Researcher: How does a binder cover a hydrophobic patch while satisfying the acidic and basic side chains around it? That is the problem on this Streptomyces potassium channel family protein.

The target sequence is: MLRRPVGPSPSSRWEAPPDAGAHTADLVIATTGEDEDNLVISLLAKRQFAVPRVAARVNGAETAWLLDRRWGVDTAVPAAAPLISLIEEATGATDTVALLRLSKAGVDVIETAITSRSRAAGHTLAEIALPAGSVIREGEPTVPDPEMRLRPGDELLVVSHAATEQEIHAGFQ

The starting 79-residue minibinder is: VVLARAAKDLRQFFRALKKLPESDDPEDAELEFARLLSEGSGIFSEDFLEEIQAIIAEVFSELSGNSDAPLLKLKIFDV

Predicted starting complex, target first:
Amino acid sequence: MLRRPVGPSPSSRWEAPPDAGAHTADLVIATTGEDEDNLVISLLAKRQFAVPRVAARVNGAETAWLLDRRWGVDTAVPAAAPLISLIEEATGATDTVALLRLSKAGVDVIETAITSRSRAAGHTLAEIALPAGSVIREGEPTVPDPEMRLRPGDELLVVSHAATEQEIHAGFQ
Amino acid sequence: VVLARAAKDLRQFFRALKKLPESDDPEDAELEFARLLSEGSGIFSEDFLEEIQAIIAEVFSELSGNSDAPLLKLKIFDV
């Protein structure tokens, strides 16, 4: 039995009521403390109200696999991971830190700091043979030059599709 | 009132669905989906519910292709 929608609408499309701007939002961000609620908000925003962009906070690792574009989640943001990375960077707990993941591009941004103990100290970027997006020296970001020599105090930002944090660490440290 | 009930039904469905990678028994998700279809038919359009059915079929297909995942069966209601 088919239910006929009111007014002219395609068989595969929902038509919003004319009384409000409920469907005028360009972005919905679902940030409740419950992953299931964030999924409900995301699904309704995307499929019922045709909101073009939807992001959702991910509170639990066990639910992360479910928060994806099929249910209307264009961007899933882990609640704790960016904070943990910032603490690791600020405390110097590791020489190499994955700062963030750009989930649309599938790219990681990884920072590795050169110390006097680093294997890379005194070598050129060309000798290391790993990609570098920027070298920060004395607080100034520079364009990487294959012939520049790394020295203690340098920080490298690596933007990579394939190299893991462990691989970057092994290459520079 | 009606929208709040529909949102609750969706939440219970997602709660059941998130457990599927750890469970050999998809019955809770099937039960909650049947409830969603029954109680949501007067609230959600038929097109919306059919969209959800297609997504569920895709999810079950993906999970069944994983040798470590539980085998999943979902009955598709076609009346």

Modeller: Every structure and outcome here is a prediction, with no measurement behind it. Each trial swaps binder residues in the parent, the best design so far.

Researcher: Take arginine 11 to tyrosine, leucine 17 to methionine and valine 59 to tryptophan. On the target, the arginine pairs with Asp37, the leucine meets Leu66 and Trp71, and the valine meets Trp65. Would this outcompete the parent?

Modeller: No, it is predicted to lose badly. No reliable pose emerges; a lost salt bridge or crowding could be responsible.

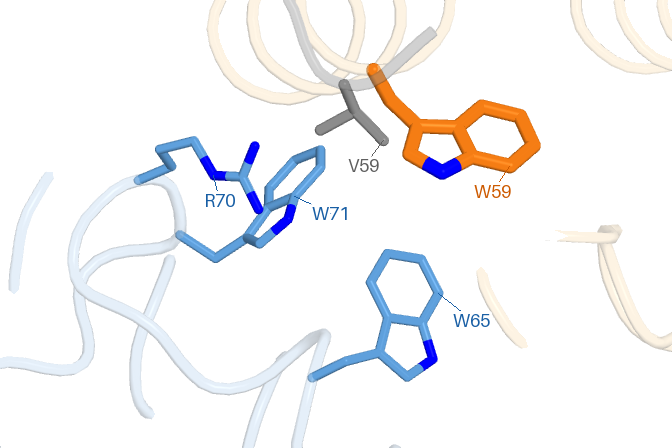
Valine 59 to tryptophan, overlaid on the parent's pose near target Trp65, Arg70 and Trp71, with old side chain gray, new orange and target blue. The close-ups each come from a single predicted structure, whose polar contacts are dashed; the text counts only contacts that most of the models share.

Researcher: Would binding suffer with phenylalanine 14 to serine and glutamate 58 to arginine? The ring nestles among target Glu36, Leu39, Val40, Leu43 and Trp71; the glutamate grazes target Arg70.

Modeller: Yes, predicted binding suffers greatly, and placement becomes uncertain. Serine probably leaves that largely hydrophobic pocket empty.

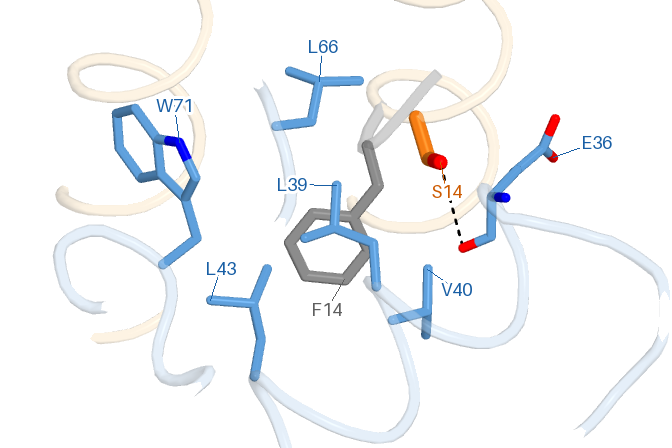
Phenylalanine 14 to serine, among target Leu39, Val40, Leu43 and Trp71.

Researcher: Next come leucine 10 to valine, lysine 18 to tyrosine and serine 45 to leucine. Leucine 10 touches target Val40, Leu43 and Leu44; the lysine pairs with target Glu36 and touches Thr63; the serine has no steady partner. Tighter, looser or the same?

Modeller: Much looser in the prediction, without a dependable pose. Valine may fall short, and tyrosine cannot keep the salt bridge.

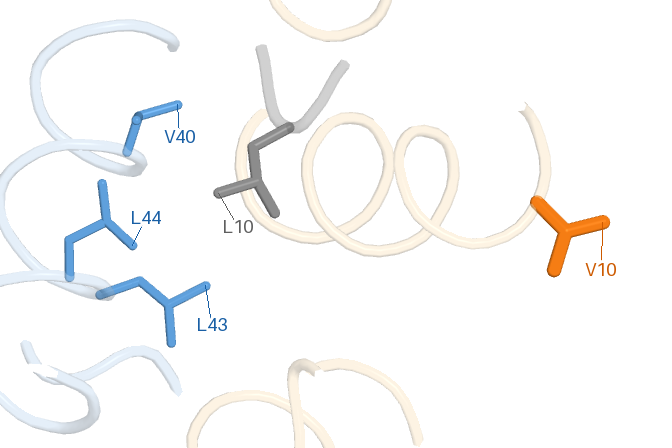
Leucine 10 to valine, overlaid near target Val40, Leu43 and Leu44.

Researcher: Do arginine 11 to tryptophan, phenylalanine 44 to tryptophan and glutamate 46 to arginine leave affinity intact? The first two positions contact target Asp37 and Leu44 respectively.

Modeller: No, predicted affinity drops. The pose is unresolved, though removing the charge facing target Asp37 may contribute.

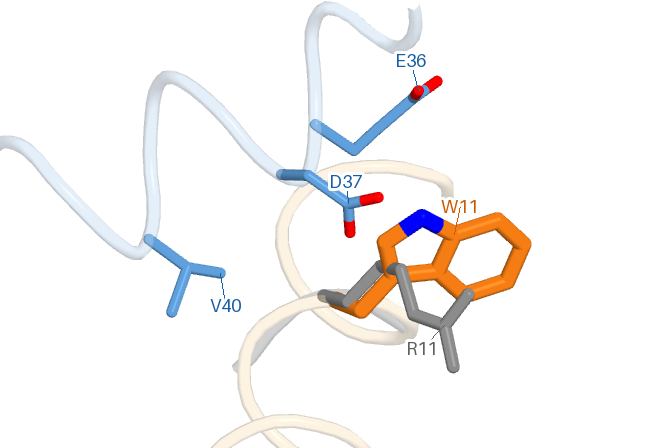
Arginine 11 to tryptophan, overlaid near target Glu36, Asp37 and Val40.

Researcher: Consider phenylalanine 13 to methionine, arginine 15 to aspartate and glutamate 62 to glutamine. The originals meet target Trp71, Glu36 and Arg70 respectively. Stronger or weaker?

Modeller: Predicted weaker, with no clear docking. Aspartate may repel target Glu36, while glutamine forfeits a salt bridge.

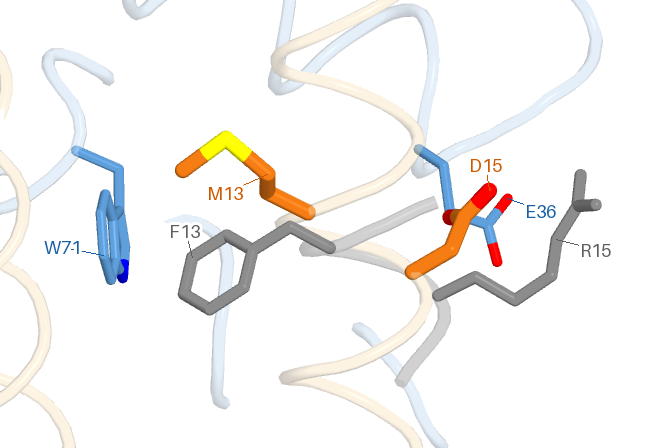
Arginine 15 to aspartate and phenylalanine 13 to methionine, overlaid near target Glu36 and Trp71.

Researcher: Characterise serine 41 to proline with glutamate 46 to phenylalanine. Neither original steadily touches the target.

Modeller: Neutral: predicted binding is about the same. The replacements find no lasting partners either, which probably explains it. The starting design remains the parent.

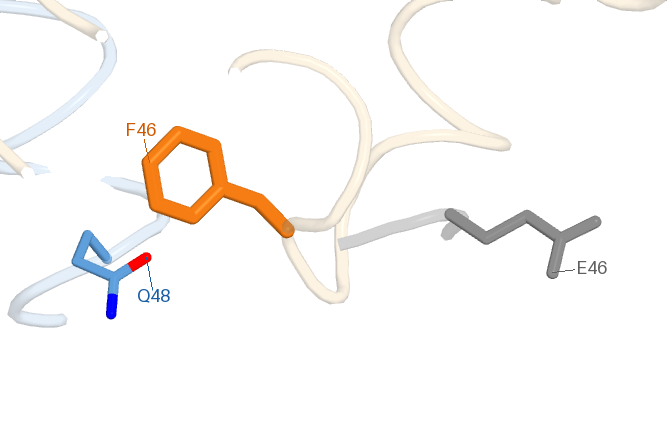
Glutamate 46 to phenylalanine, overlaid near target Gln48.

Researcher: Would arginine 11 to lysine, isoleucine 55 to asparagine and proline 70 to glutamate outcompete it? The arginine pairs with target Asp37, the isoleucine lies against target Arg70 and Trp71, and the proline lacks steady contact.

Modeller: Plausibly yes: predicted binding improves, and this becomes the parent. Binder Lys11 bridges target Glu34 and Asp37. Binder Asn55 keeps the packing and hydrogen-bonds to the backbone of target Arg70, while binder Glu70 stays unengaged.

Elsewhere, binder Glu51, Ile52 and Glu58 gain contacts with target Arg47, Trp71 and Arg70 respectively, although binder Lys18 loses its packing against target Glu36. Better polar pairing probably helps, but no single swap can be credited.

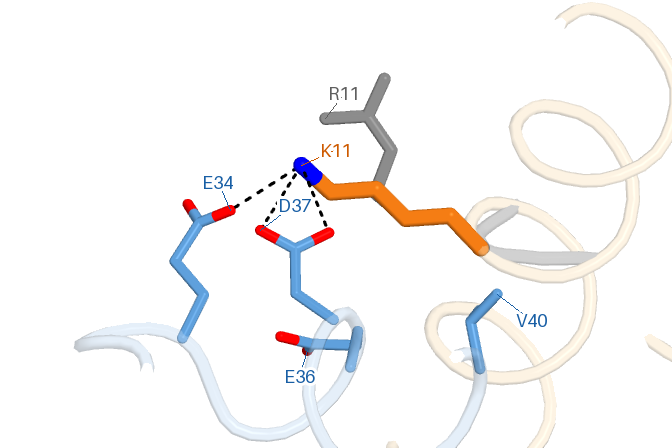
Arginine 11 to lysine, near target Glu34 and Asp37.

Researcher: Would binding suffer with glutamate 58 to proline, leucine 63 to arginine and leucine 74 to alanine? The glutamate pairs with target Arg70; of the leucines, only 74 touches the target, at Glu62.

Modeller: Yes, modelled binding suffers. No replacement holds a contact, and binder Val59 and Glu62 also lose target Arg70. Proline may distort their helix.

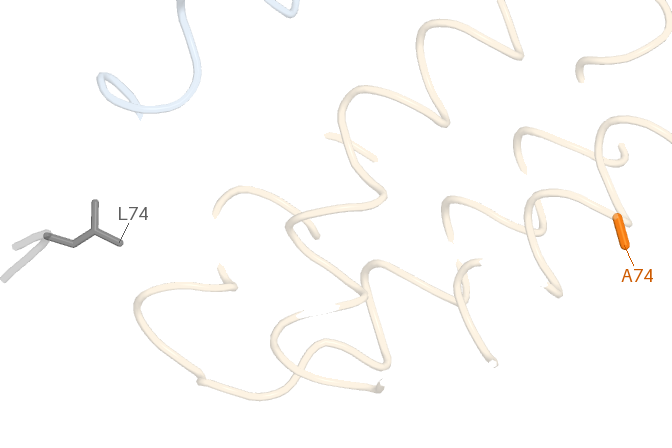
Leucine 74 to alanine, overlaid, with no target residue close enough to draw.

Researcher: Your verdict on phenylalanine 14 to arginine, proline 21 to arginine and aspartate 78 to glycine? The ring fills its pocket, the proline touches target Trp65, and the aspartate has no steady partner.

Modeller: Far looser, by prediction, with no trustworthy pose. Burying a charge in the pocket is a likely cost.

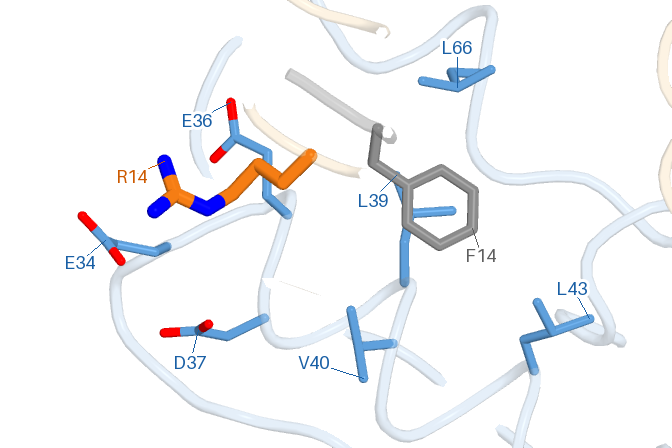
Phenylalanine 14 to arginine, overlaid near target Leu39, Val40 and Leu43.

Researcher: Does affinity survive phenylalanine 14 to tryptophan, in that same pocket, with leucine 74 to tryptophan, beside target Glu62?

Modeller: No, predicted affinity falls sharply, and the binder cannot be placed reliably. The pocket may be too small for tryptophan, though the other swap could matter.

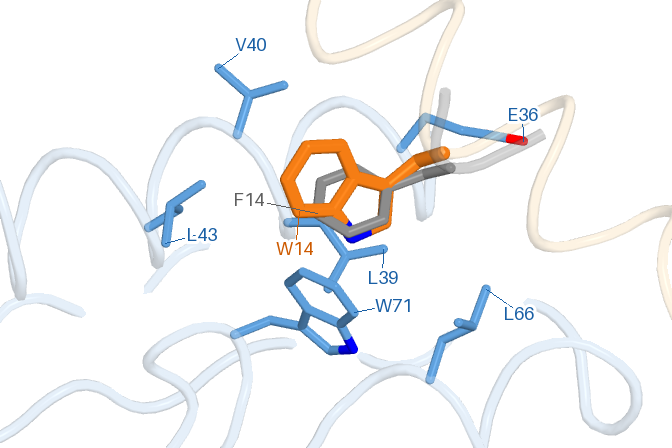
Phenylalanine 14 to tryptophan, among target Leu39, Leu43 and Trp71.

Researcher: Do proline 21 to serine and glutamate 62 to glycine strengthen or weaken binding? The originals meet target Trp65 and Arg70 respectively.

Modeller: They are predicted to weaken it. Serine keeps its contact, but target Arg70 loses binder positions 58, 59 and 62. Glycine removes a charge and may loosen the helix.

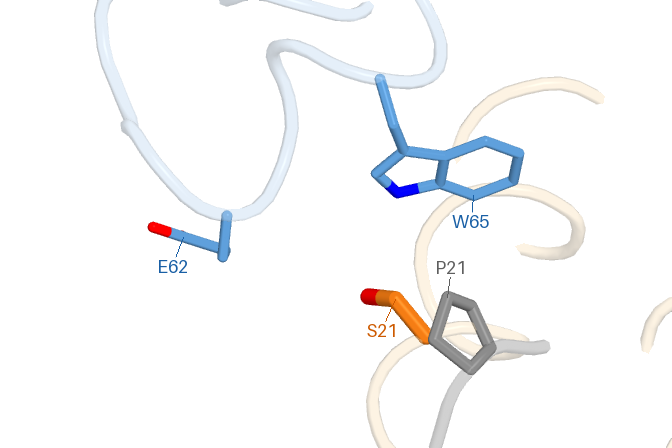
Proline 21 to serine, near target Glu62 and Trp65.

Researcher: Characterise arginine 15 to lysine, proline 21 to arginine and alanine 29 to valine. On the target, the old arginine pairs with Glu34 and touches Glu36, the proline meets Trp65, and the alanine has no steady contact.

Modeller: Favourable: predicted binding improves, and all three carry forward. Binder Lys15 keeps only target Glu36, binder Arg21 rests on target Trp65, and the valine stays unengaged. These contacts don't explain the gain.

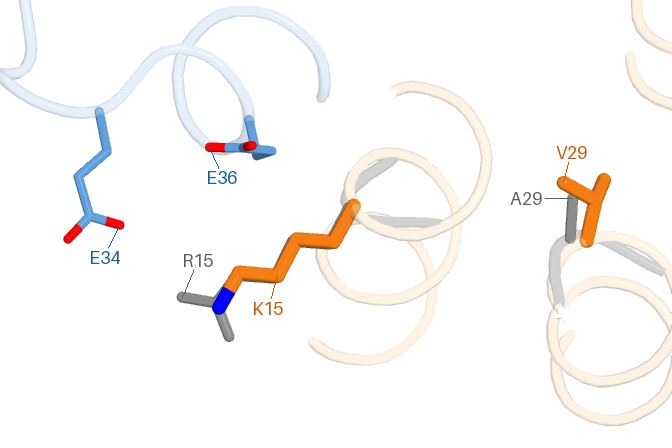
Arginine 15 to lysine and alanine 29 to valine, with target Glu34 and Glu36.

Researcher: Would lysine 11 to alanine with arginine 21 to phenylalanine beat this parent? The lysine bridges target Glu34 and Asp37; the arginine touches target Trp65.

Modeller: No, it is expected to lose heavily. Phenylalanine still meets target Trp65, but alanine only brushes target Glu36, Asp37 and Val40. The missing salt bridges are the likelier cause.

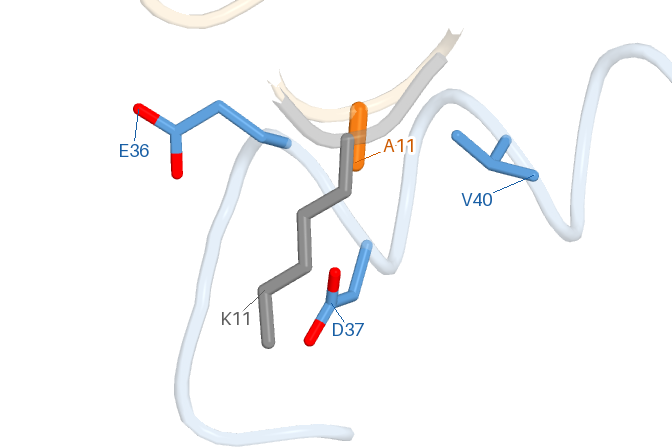
Lysine 11 to alanine, overlaid near target Glu36, Asp37 and Val40.

Researcher: Would binding suffer with alanine 4 to tyrosine and aspartate 68 to leucine, both outside the contact surface?

Modeller: No, it is predicted to hold steady, so the parent stays. Neither replacement engages the target, although binder Leu63 now reaches target Trp65.

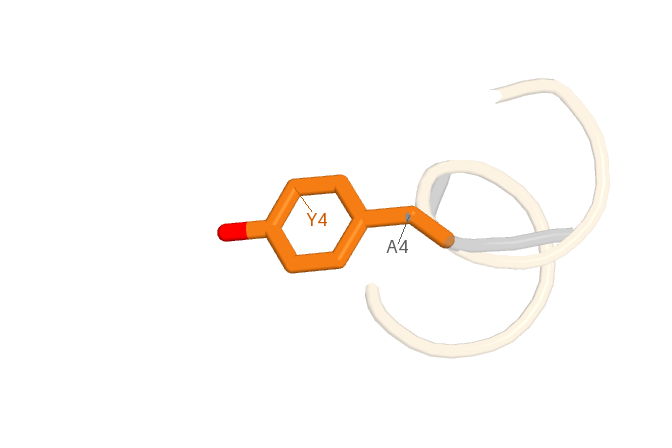
Alanine 4 to tyrosine, with no target residue close enough to draw.

Researcher: Tighter, looser or the same with lysine 11 to arginine and lysine 15 to proline? The first pairs with target Glu34 and Asp37; the second touches target Glu36.

Modeller: Much looser, as modelled, with no settled pose. The starting design accommodates arginine there, so suspicion falls on proline disrupting the first helix.

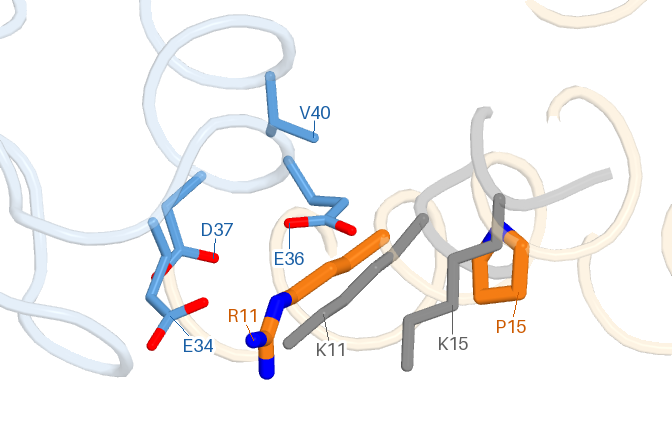
Lysine 11 to arginine and lysine 15 to proline, near target Glu34, Glu36 and Asp37.

Researcher: Is affinity intact after alanine 7 to serine, asparagine 55 to valine and valine 59 to leucine? On the target, the alanine grazes Val40, the asparagine holds Arg70 and Trp71, and the old valine touches Trp65 and Arg70.

Modeller: No, computed affinity drops steeply. Serine skims target Val40 and Leu44, valine packs without the backbone hydrogen bond, and leucine keeps only target Trp65. Binder Glu51, Ile52 and Glu58 lose their gained contacts, suggesting that the network around target Arg70 unravels.

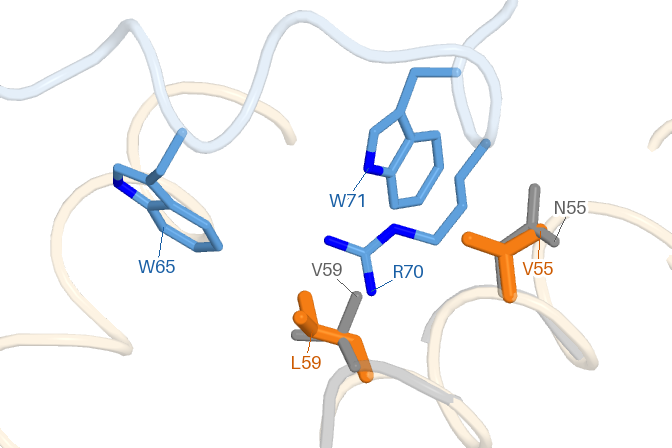
Asparagine 55 to valine and valine 59 to leucine, overlaid near target Trp65, Arg70 and Trp71.

Researcher: Stronger or weaker with leucine 3 to histidine, leucine 17 to alanine and phenylalanine 44 to asparagine? The first lacks steady contact, the second meets target Leu66 and Trp71, and the third target Leu44.

Modeller: Predicted weaker. Alanine touches target Trp65 instead, and the other replacements hold nothing. Among other shifts, binder Leu10, Lys11 and Phe14 lose target Leu44, Glu34 and Leu43 respectively, and binder Glu22 nears the like-charged target Glu62. Reduced hydrophobic packing may let the helix slip.

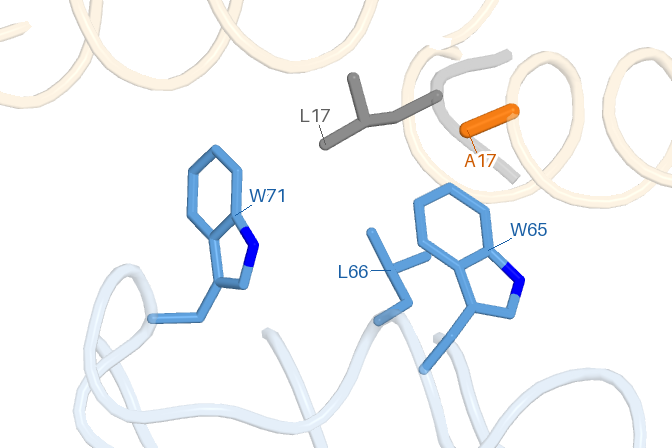
Leucine 17 to alanine, near target Trp65, Leu66 and Trp71.

Researcher: Characterise valine 2 to serine with alanine 4 to tyrosine. Neither original has a steady target partner.

Modeller: Favourable: predicted binding improves, and both are kept. Neither new residue steadily touches the target, so contacts leave this unexplained.

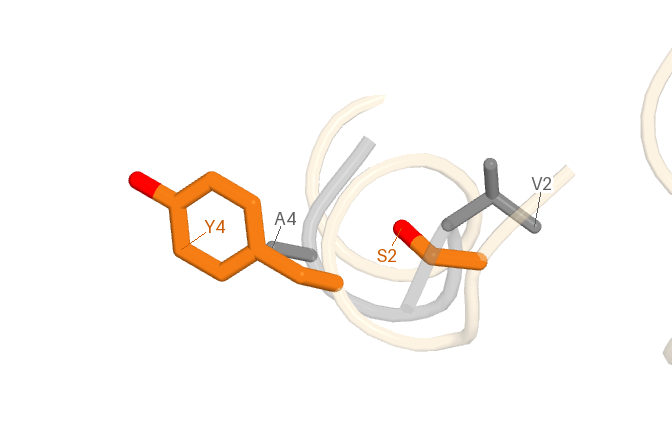
Valine 2 to serine and alanine 4 to tyrosine, with no target residue close enough to draw.

Researcher: Which design is best overall?

Modeller: This last one, predicted to be far better than the start, with a confidently modelled interface. It carries Ser2, Tyr4, Lys11, Lys15, Arg21, Val29, Asn55 and Glu70.

Its sequence is: VSLYRAAKDLKQFFKALKKLRESDDPEDVELEFARLLSEGSGIFSEDFLEEIQANIAEVFSELSGNSDAELLKLKIFDV

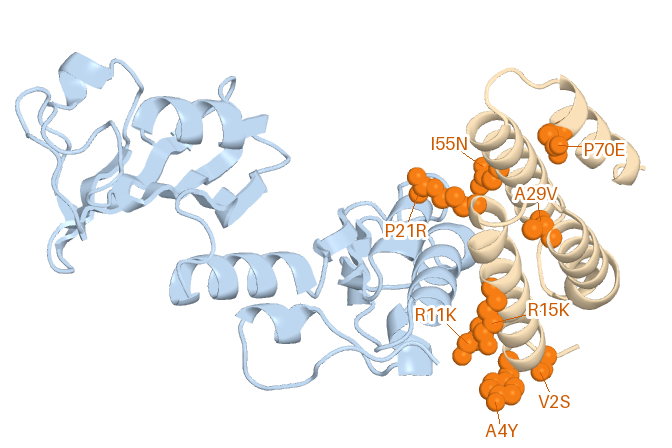
The final complex, with target pale blue, binder pale orange and side chains that differ from the start as orange spheres.

Researcher: So what does this target want from a binder?

Modeller: The predictions favour a fitted hydrophobic centre: binder Phe14, flanked by Leu10, Phe13 and Leu17, against target Val40, Leu43 and Trp71, with binder Phe44 and Phe48 extending the cover. Around it, they favour binder Lys11 facing target Glu34 and Asp37, and binder Lys18 facing target Glu36 and Glu62. Target Arg70 suits a hydrogen-bonding asparagine at binder position 55, a compact valine at 59, and glutamates at 58 and 62.

They disfavour shrinking, enlarging or charging binder Phe14, trimming its hydrophobic neighbours, removing the charge at position 11, and introducing proline or glycine within the contact helices. Because the swaps come in groups, each of these preferences remains an inference.